Q: The target is a bacterial NAD(P)-binding domain-containing protein, or possibly one domain of it. Its sequence is: MRITVFGAAGGVGSRVVTEASRRGHEVVAVSRSVRDGFTVGDAGVAADVTRLSAGRDVVIGATRPVDGREHELAATAKALLDGVRPTGARLLLVGGASSLTRPDGVLVQDAPDFPAFLRPIALACTAQLDVVRAESEVDWTYLSPPMSLEPGTRTGAYRLGLDGLVVDGQGNSAISLEDFAVALLDEAERPRHSRSRFTVGY

The binder is a nanobody of 116 residues, starting from: EVQLVESGGGLVQPGRSLTLSCAASGFNIIFFMMGWYRQAPGKQRELVAAIWNISIKYADSVKGRFTISRDNAKNSIYLQMNSLRPEDTALYYCAALDSVNVKKYWGQGTQVTVSS

Where on the target does it sit?

A: It covers helix, strand and loop residues, including a nonpolar patch at target Pro115, Phe117 and Leu118, exposed backbone from Met147 to Glu150, and the charged Arg64 and Asp67. Every structure and outcome here is a computed prediction, and none is a laboratory measurement.

Q: The first step changes binder Met33 to Phe in CDR1 and Val100 to Asp in CDR3. Met33 rests against target Phe117 and Leu118, and Val100 against target Val167 and Ser173. Would it bind better or worse than the parent sequence, meaning the best design so far?

A: Far worse, by prediction, and the binder can no longer be placed reliably. Crowding by the ring or burial of the charge could be responsible, but this pair cannot separate them. Neither is kept.

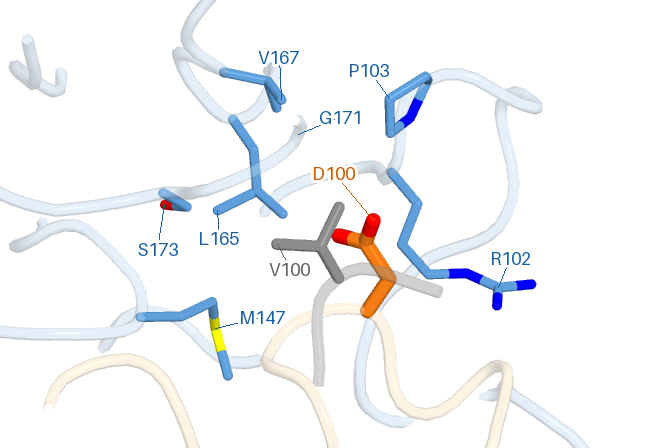
Val100 to Asp is overlaid on the earlier pose, with the old side chain gray, the new one orange and target residues, including Val167 and Ser173, blue. Throughout, dashed lines are the polar contacts of just the one model drawn; the discussion ignores those that don't recur across predictions.

Q: Binder Asn101 in CDR3 only grazes target Arg102. With Asn101 to Pro, does the binder hold on any differently?

A: Yes, it is predicted to lose much of its hold, so Asn stays. Pro101 has no consistent contact with the target. Proline restricts the backbone and lacks an amide hydrogen, so it may distort the loop.

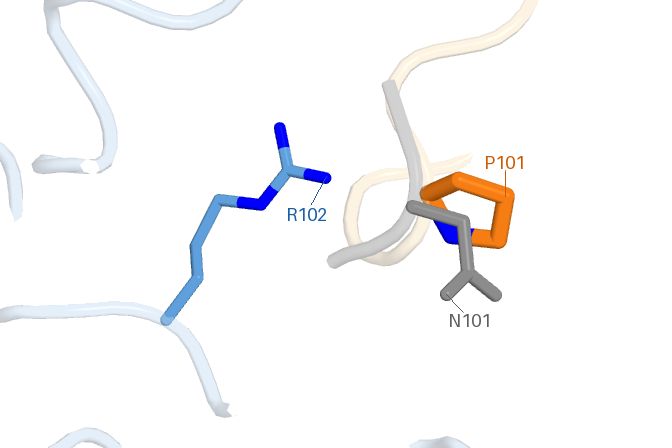
Asn101 to Pro is shown beside target Arg102.

Q: Binder Lys104, also in CDR3, lightly brushes target Asp113. Is Lys104 to Gln a gain or a loss?

A: Seemingly a wash in the prediction, and the parent sequence stands. Gln brushes Asp113 too, while binder Met33 gains target Pro115 and binder Val100 loses target Val167. The lysine's charge apparently contributes little, despite the nearby acid.

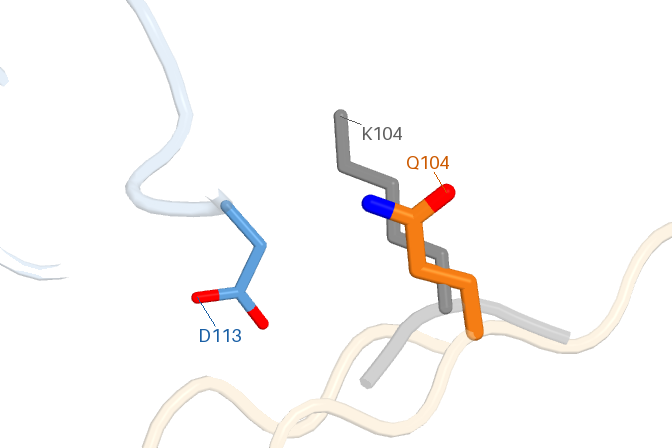
Lys104 to Gln is shown beside target Asp113.

Q: At that same lightly engaged lysine, is Lys104 to Met an improvement or a regression?

A: A predicted improvement, and it enters the parent sequence. Met104 just reaches target Pro115, and binder Val100 again loses target Val167. A nonpolar chain may suit the edge of the proline patch, though such slight contact hardly explains the gain.

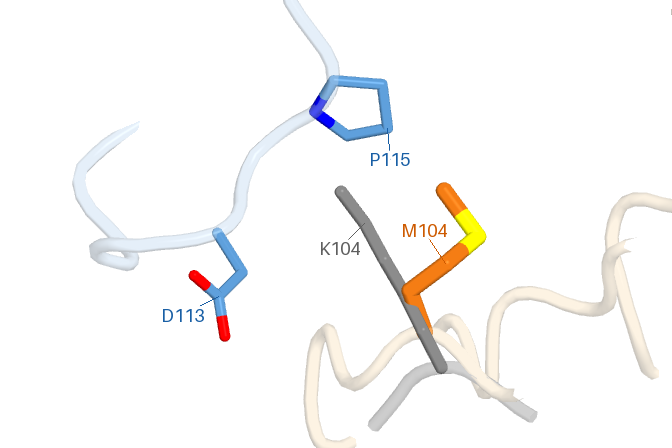
Lys104 to Met appears with target Asp113 and Pro115.

Q: In this parent sequence, the backbone of binder Asn101 hydrogen bonds to target Arg102. Does Asn101 to Arg give better affinity?

A: No, predicted affinity is about equal, so Asn remains. The bond persists, plausibly because it needs no particular side chain. Binder Val100 reaches target Val167, binder Val102 meets target Val108, and the binder's Met104 backbone bonds to target Asp113, all without net benefit.

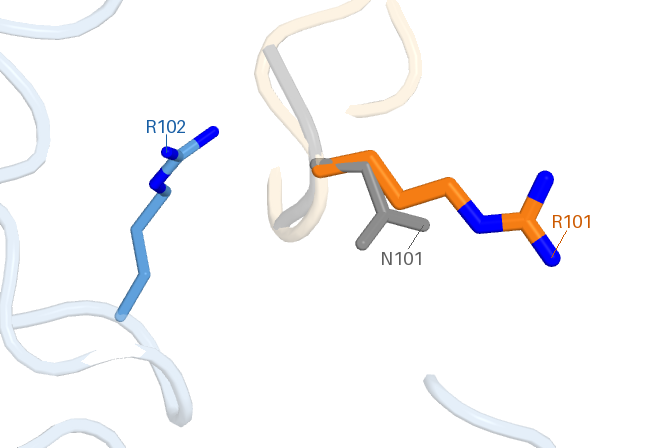
Asn101 to Arg appears with target Arg102.

Q: Binder Val102 in CDR3 nestles against target Ala111 and Phe114. Would binding be better or worse after Val102 to Asn?

A: Worse, as modelled, so Val stays. Asn contacts target Ala111 and Asp113 and hydrogen bonds to the latter's backbone, but leaves Phe114. Binder Val100 trades target Asn172 and Ser173 for Val167, and binder Asn101 loses its backbone bond. The new polar bond probably cannot repay the lost nonpolar fit and the disturbance to its neighbors.

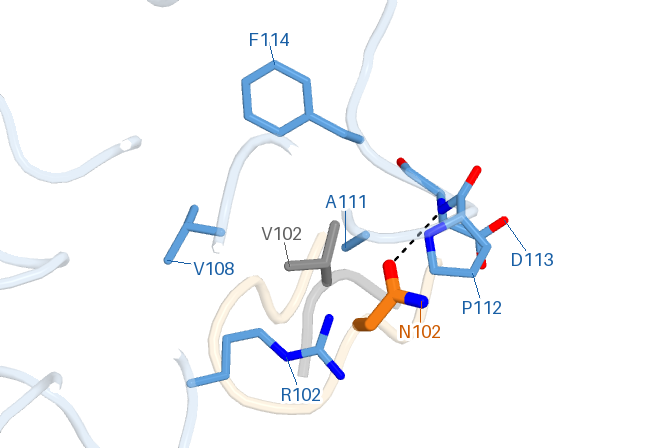
Val102 to Asn is shown among target Val108, Ala111, Asp113 and Phe114.

Q: Binder Ser55 in CDR2 hydrogen bonds to target Arg64. Does Ser55 to Asp change the binder's hold?

A: Not really; the computed hold is as before, and Ser is retained. Asp forms a salt bridge with Arg64, and binder Ile54 picks up target Leu177. Pairing charges may only just repay the cost of drawing them out of water.

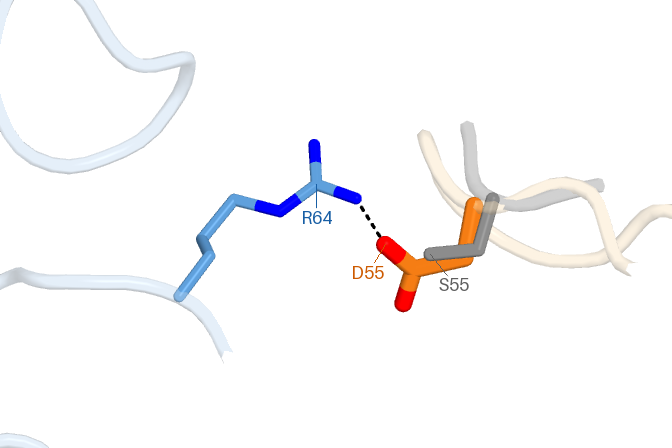
Ser55 to Asp is shown beside target Arg64.

Q: Back at binder Asn101, with its backbone bond to target Arg102, is Asn101 to Asp a gain or a loss?

A: Neither, according to the prediction, and it is not carried forward. The same backbone bond forms, suggesting that a negative charge near this arginine is not enough by itself.

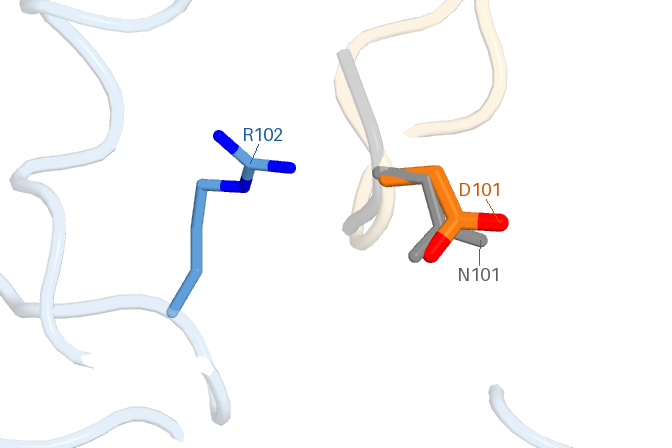
Asn101 to Asp appears with target Arg102.

Q: Binder Val100 currently lies against target Pro103, Asn172 and Ser173. Is Val100 to Asp alone an improvement or a regression?

A: A large predicted regression, with no dependable placement of the binder, so Val stays. The surroundings include target Met147, Leu165 and Val167, where a carboxylate would probably shed water without finding a countercharge. This replacement could account for the first step, leaving the effect of Met33 to Phe unknown.

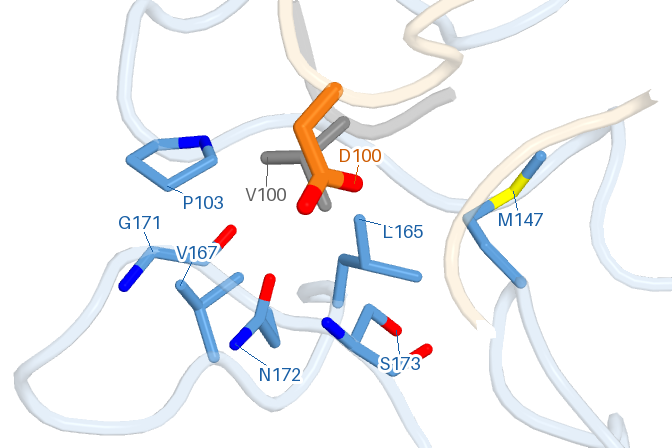
Val100 to Asp is shown among target Pro103, Met147, Leu165, Val167, Asn172 and Ser173.

Q: This step combines Ser55 to Asn with Asn101 to Glu. The binder's serine bonds to target Arg64, and its asparagine, through the backbone, to target Arg102. Does the pair give better affinity?

A: Yes, better predicted affinity, and both join the parent sequence. Those bonds survive, while binder Val100 gains target Val167 and binder Val102 gains target Arg102 and Val108. CDR3 may sit more snugly, although similar gains accompany Asn101 to Arg without benefit. Neither replacement is tried alone, so neither can take the credit.

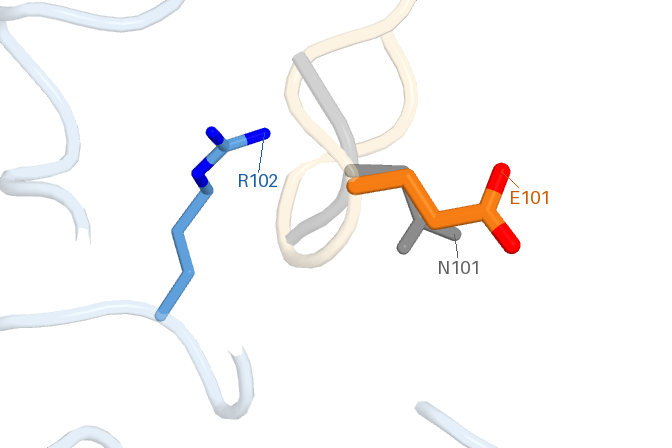
Asn101 to Glu is shown beside target Arg102.

Q: Binder Phe31 in CDR1 leans on target Asn172 and Ala174. Would binding be better or worse after Phe31 to Ile?

A: Better, by prediction, and Ile is carried forward. It keeps target Asn172 and exchanges Ala174 for Ser148. Binder Ile30 now meets target Glu150, and binder Ser99 gives up target Met147 while bonding to the backbone of target Ser173. The smaller, branched side chain may let both loops settle against the target's strands.

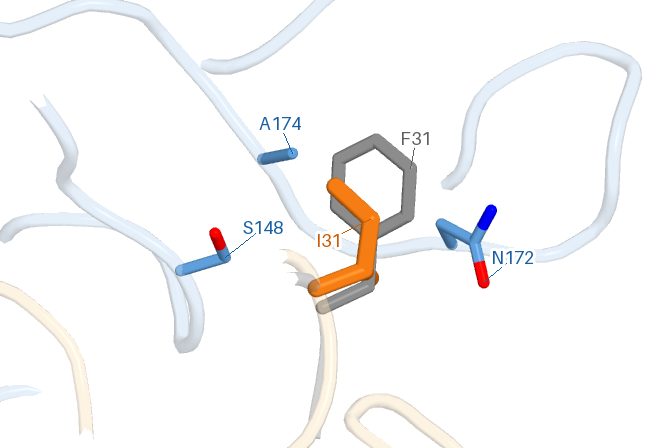
Phe31 to Ile appears with target Ser148, Asn172 and Ala174.

Q: Binder Met104 now contacts target Asp113 and Pro115, and its backbone bonds to Asp113. Does Met104 to Leu alter the hold?

A: Not really; the expected hold is the same, and Met stays. Leu preserves the interactions with Asp113 but loses Pro115. Either nonpolar side chain seems adequate, and touching the proline appears dispensable here.

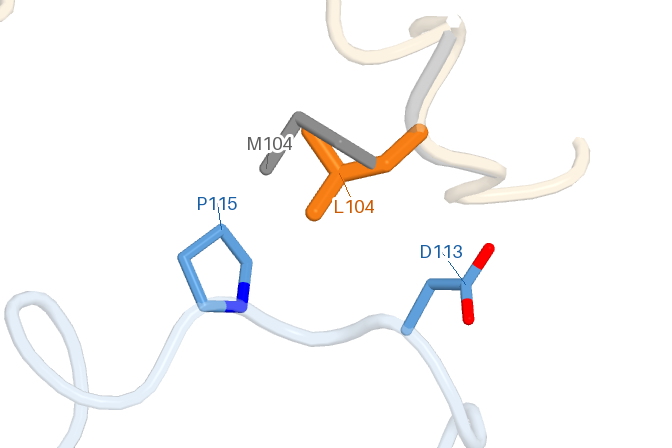
Met104 to Leu is shown with target Asp113 and Pro115.

Q: Binder Ile56 in CDR2 makes no lasting contact with the target. Is Ile56 to Thr a gain or a loss?

A: Seemingly neither in the model, so the parent sequence is unchanged. Thr also stays clear of the target, which probably explains the tolerance, although binder Lys57 fits less closely against target Asp67.

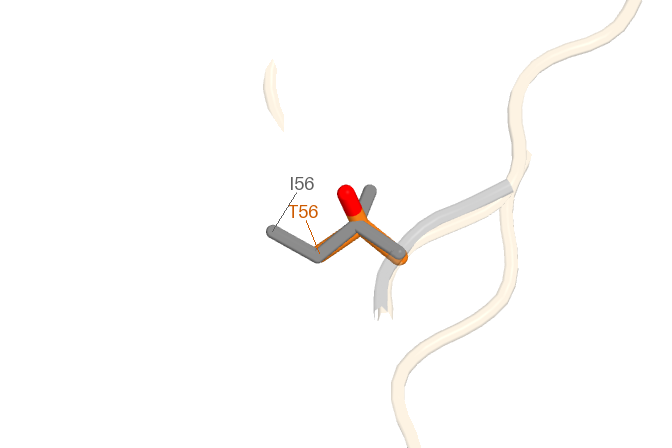
Ile56 to Thr is shown with no target residue near enough to draw.

Q: In CDR2, binder Ala50 touches target Phe117. Binder Asn53 lies along target Ser148 and Leu149, hydrogen bonds to the backbone of Met147 and Leu149, and bonds through its own backbone to Glu150. Is Ala50 to Leu with Asn53 to Asp an improvement or a regression?

A: A severe predicted regression, leaving no trustworthy binding arrangement, and both are dropped. Leu may crowd Phe117, while a charged Asp side chain cannot donate hydrogen bonds to backbone carbonyls as Asn can. Either or both could be responsible.

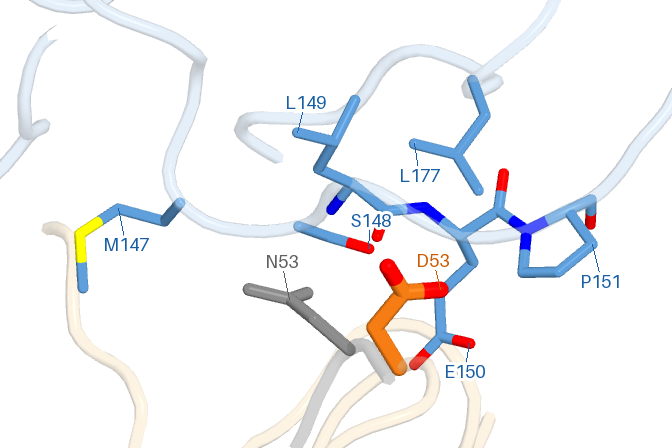
Asn53 to Asp is overlaid on the earlier pose beside target Met147, Ser148, Leu149 and Glu150.

Q: Binder Ile54 in CDR2 sits against target Arg64 and Pro151. Does Ile54 to Trp give better affinity?

A: No, computed affinity is about equal, and Ile stays. Trp keeps target Arg64 and reaches Val12, Leu149 and Leu177, but loses Pro151, and binder Lys57 eases away from target Asp67. There seems to be room for a large ring, with gains and losses cancelling.

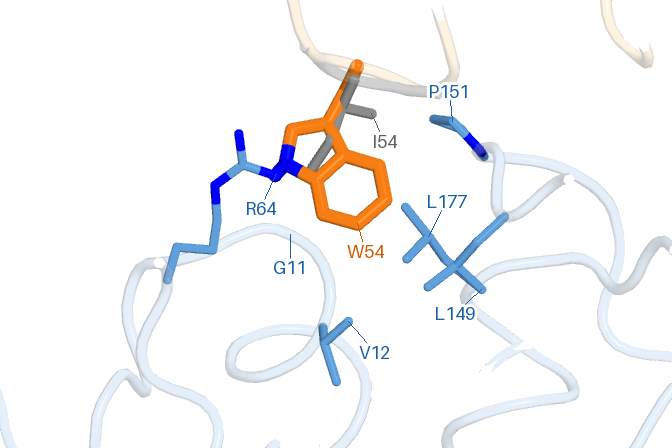
Ile54 to Trp appears among target Val12, Arg64, Leu149, Pro151 and Leu177.

Q: In CDR3, binder Leu97 rests on target Pro115, and binder Val102 on target Arg102, Val108, Ala111 and Phe114. Would binding be better or worse after Leu97 to Val with Val102 to Leu?

A: Worse, the prediction suggests, so neither is kept. Val97 still reaches Pro115, but Leu102 loses target Arg102. Binder Ser99 gains contact with target Ser173, while packing is lost between binder Met33 and target Phe117, and between binder Lys57 and target Asp67. Both replacements are nonpolar, so size and shape probably matter, though at which position is unresolved.

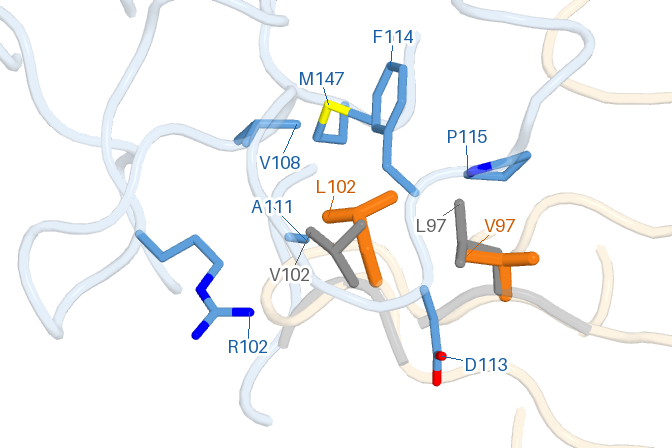
Leu97 to Val and Val102 to Leu are shown with target Arg102, Val108, Ala111, Phe114 and Pro115.

Q: Binder Phe32 in CDR1 only skims target Asn172. Does Phe32 to Tyr change the hold?

A: Not in the prediction, and Phe remains. Tyr skims the same residue, so its added hydroxyl apparently finds no useful partner.

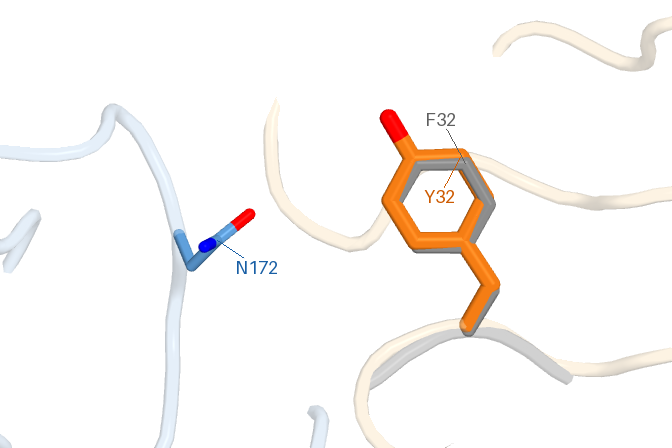
Phe32 to Tyr is shown beside target Asn172.

Q: Binder Ser99 in CDR3 bonds to the backbone of target Ser173, and the backbone of binder Glu101 bonds to target Arg102. Is Ser99 to Tyr with Glu101 to Arg a gain or a loss?

A: A large predicted loss, and neither is adopted. Tyr lies against target Met147 without the serine's bond, while Arg101 keeps its backbone bond. Binder Val102 loses target Val108, binder Met104 its bond to target Asp113, and binder Lys57 its close fit with target Asp67. The earlier tolerance of Arg101 casts suspicion on the bulky Tyr, but that is in another parent sequence, and losing Glu may also matter.

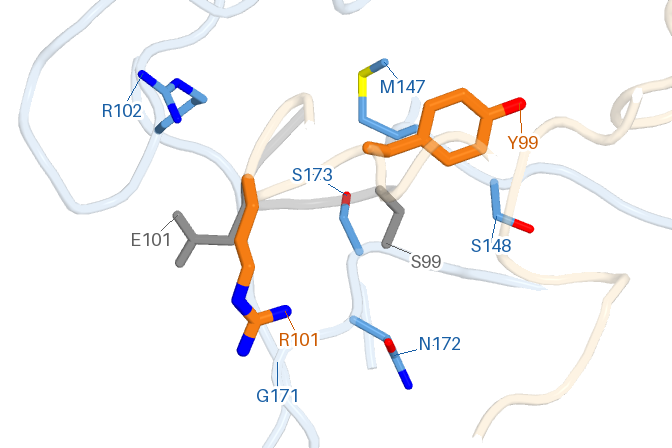
Ser99 to Tyr and Glu101 to Arg appear with target Arg102, Met147, Asn172 and Ser173.

Q: Which design ranks best overall?

A: The one carrying Phe31 to Ile, Ser55 to Asn, Asn101 to Glu and Lys104 to Met. It is predicted to bind far better than the start, with a confidently modelled interface. Its sequence is: EVQLVESGGGLVQPGRSLTLSCAASGFNIIIFMMGWYRQAPGKQRELVAAIWNINIKYADSVKGRFTISRDNAKNSIYLQMNSLRPEDTALYYCAALDSVEVKMYWGQGTQVTVSS

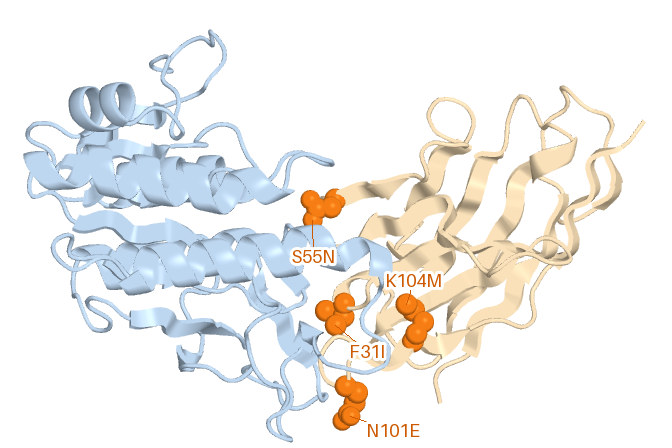
The whole final complex shows the target in pale blue, the binder in pale orange and the side chains that differ from the start as orange spheres.

Q: What does this target want from a binder?

A: The predictions favor a nonpolar cover over target Pro115, Phe117 and Leu118, supplied by binder Met33, Leu47, Ala50, Trp52 and Leu97. Beside it, binder Asn53 bonds to exposed target backbone, binder Lys57 and Lys63 pair with target Asp67, and binder Arg70 pairs with target Glu150. Those roles rest mainly on modelled contacts, since none of these positions is varied alone.

The clearest preferences on the binder are compact, nonpolar valines at 100 and 102, Ile over Phe at 31, and Met or Leu at 104. Asn55 and Glu101 are favored as a pair, and a small hydrogen bonding residue probably suits 99. Positions 32, 54 and 56 tolerate the replacements tried.

The predictions disfavor Asp at 100, Pro at 101 and Asn at 102, as well as the pairs Leu50 with Asp53, Val97 with Leu102, and Tyr99 with Arg101. They favor preserving the close fit of CDR3, while an extra salt bridge or a larger ring does not by itself improve expected binding.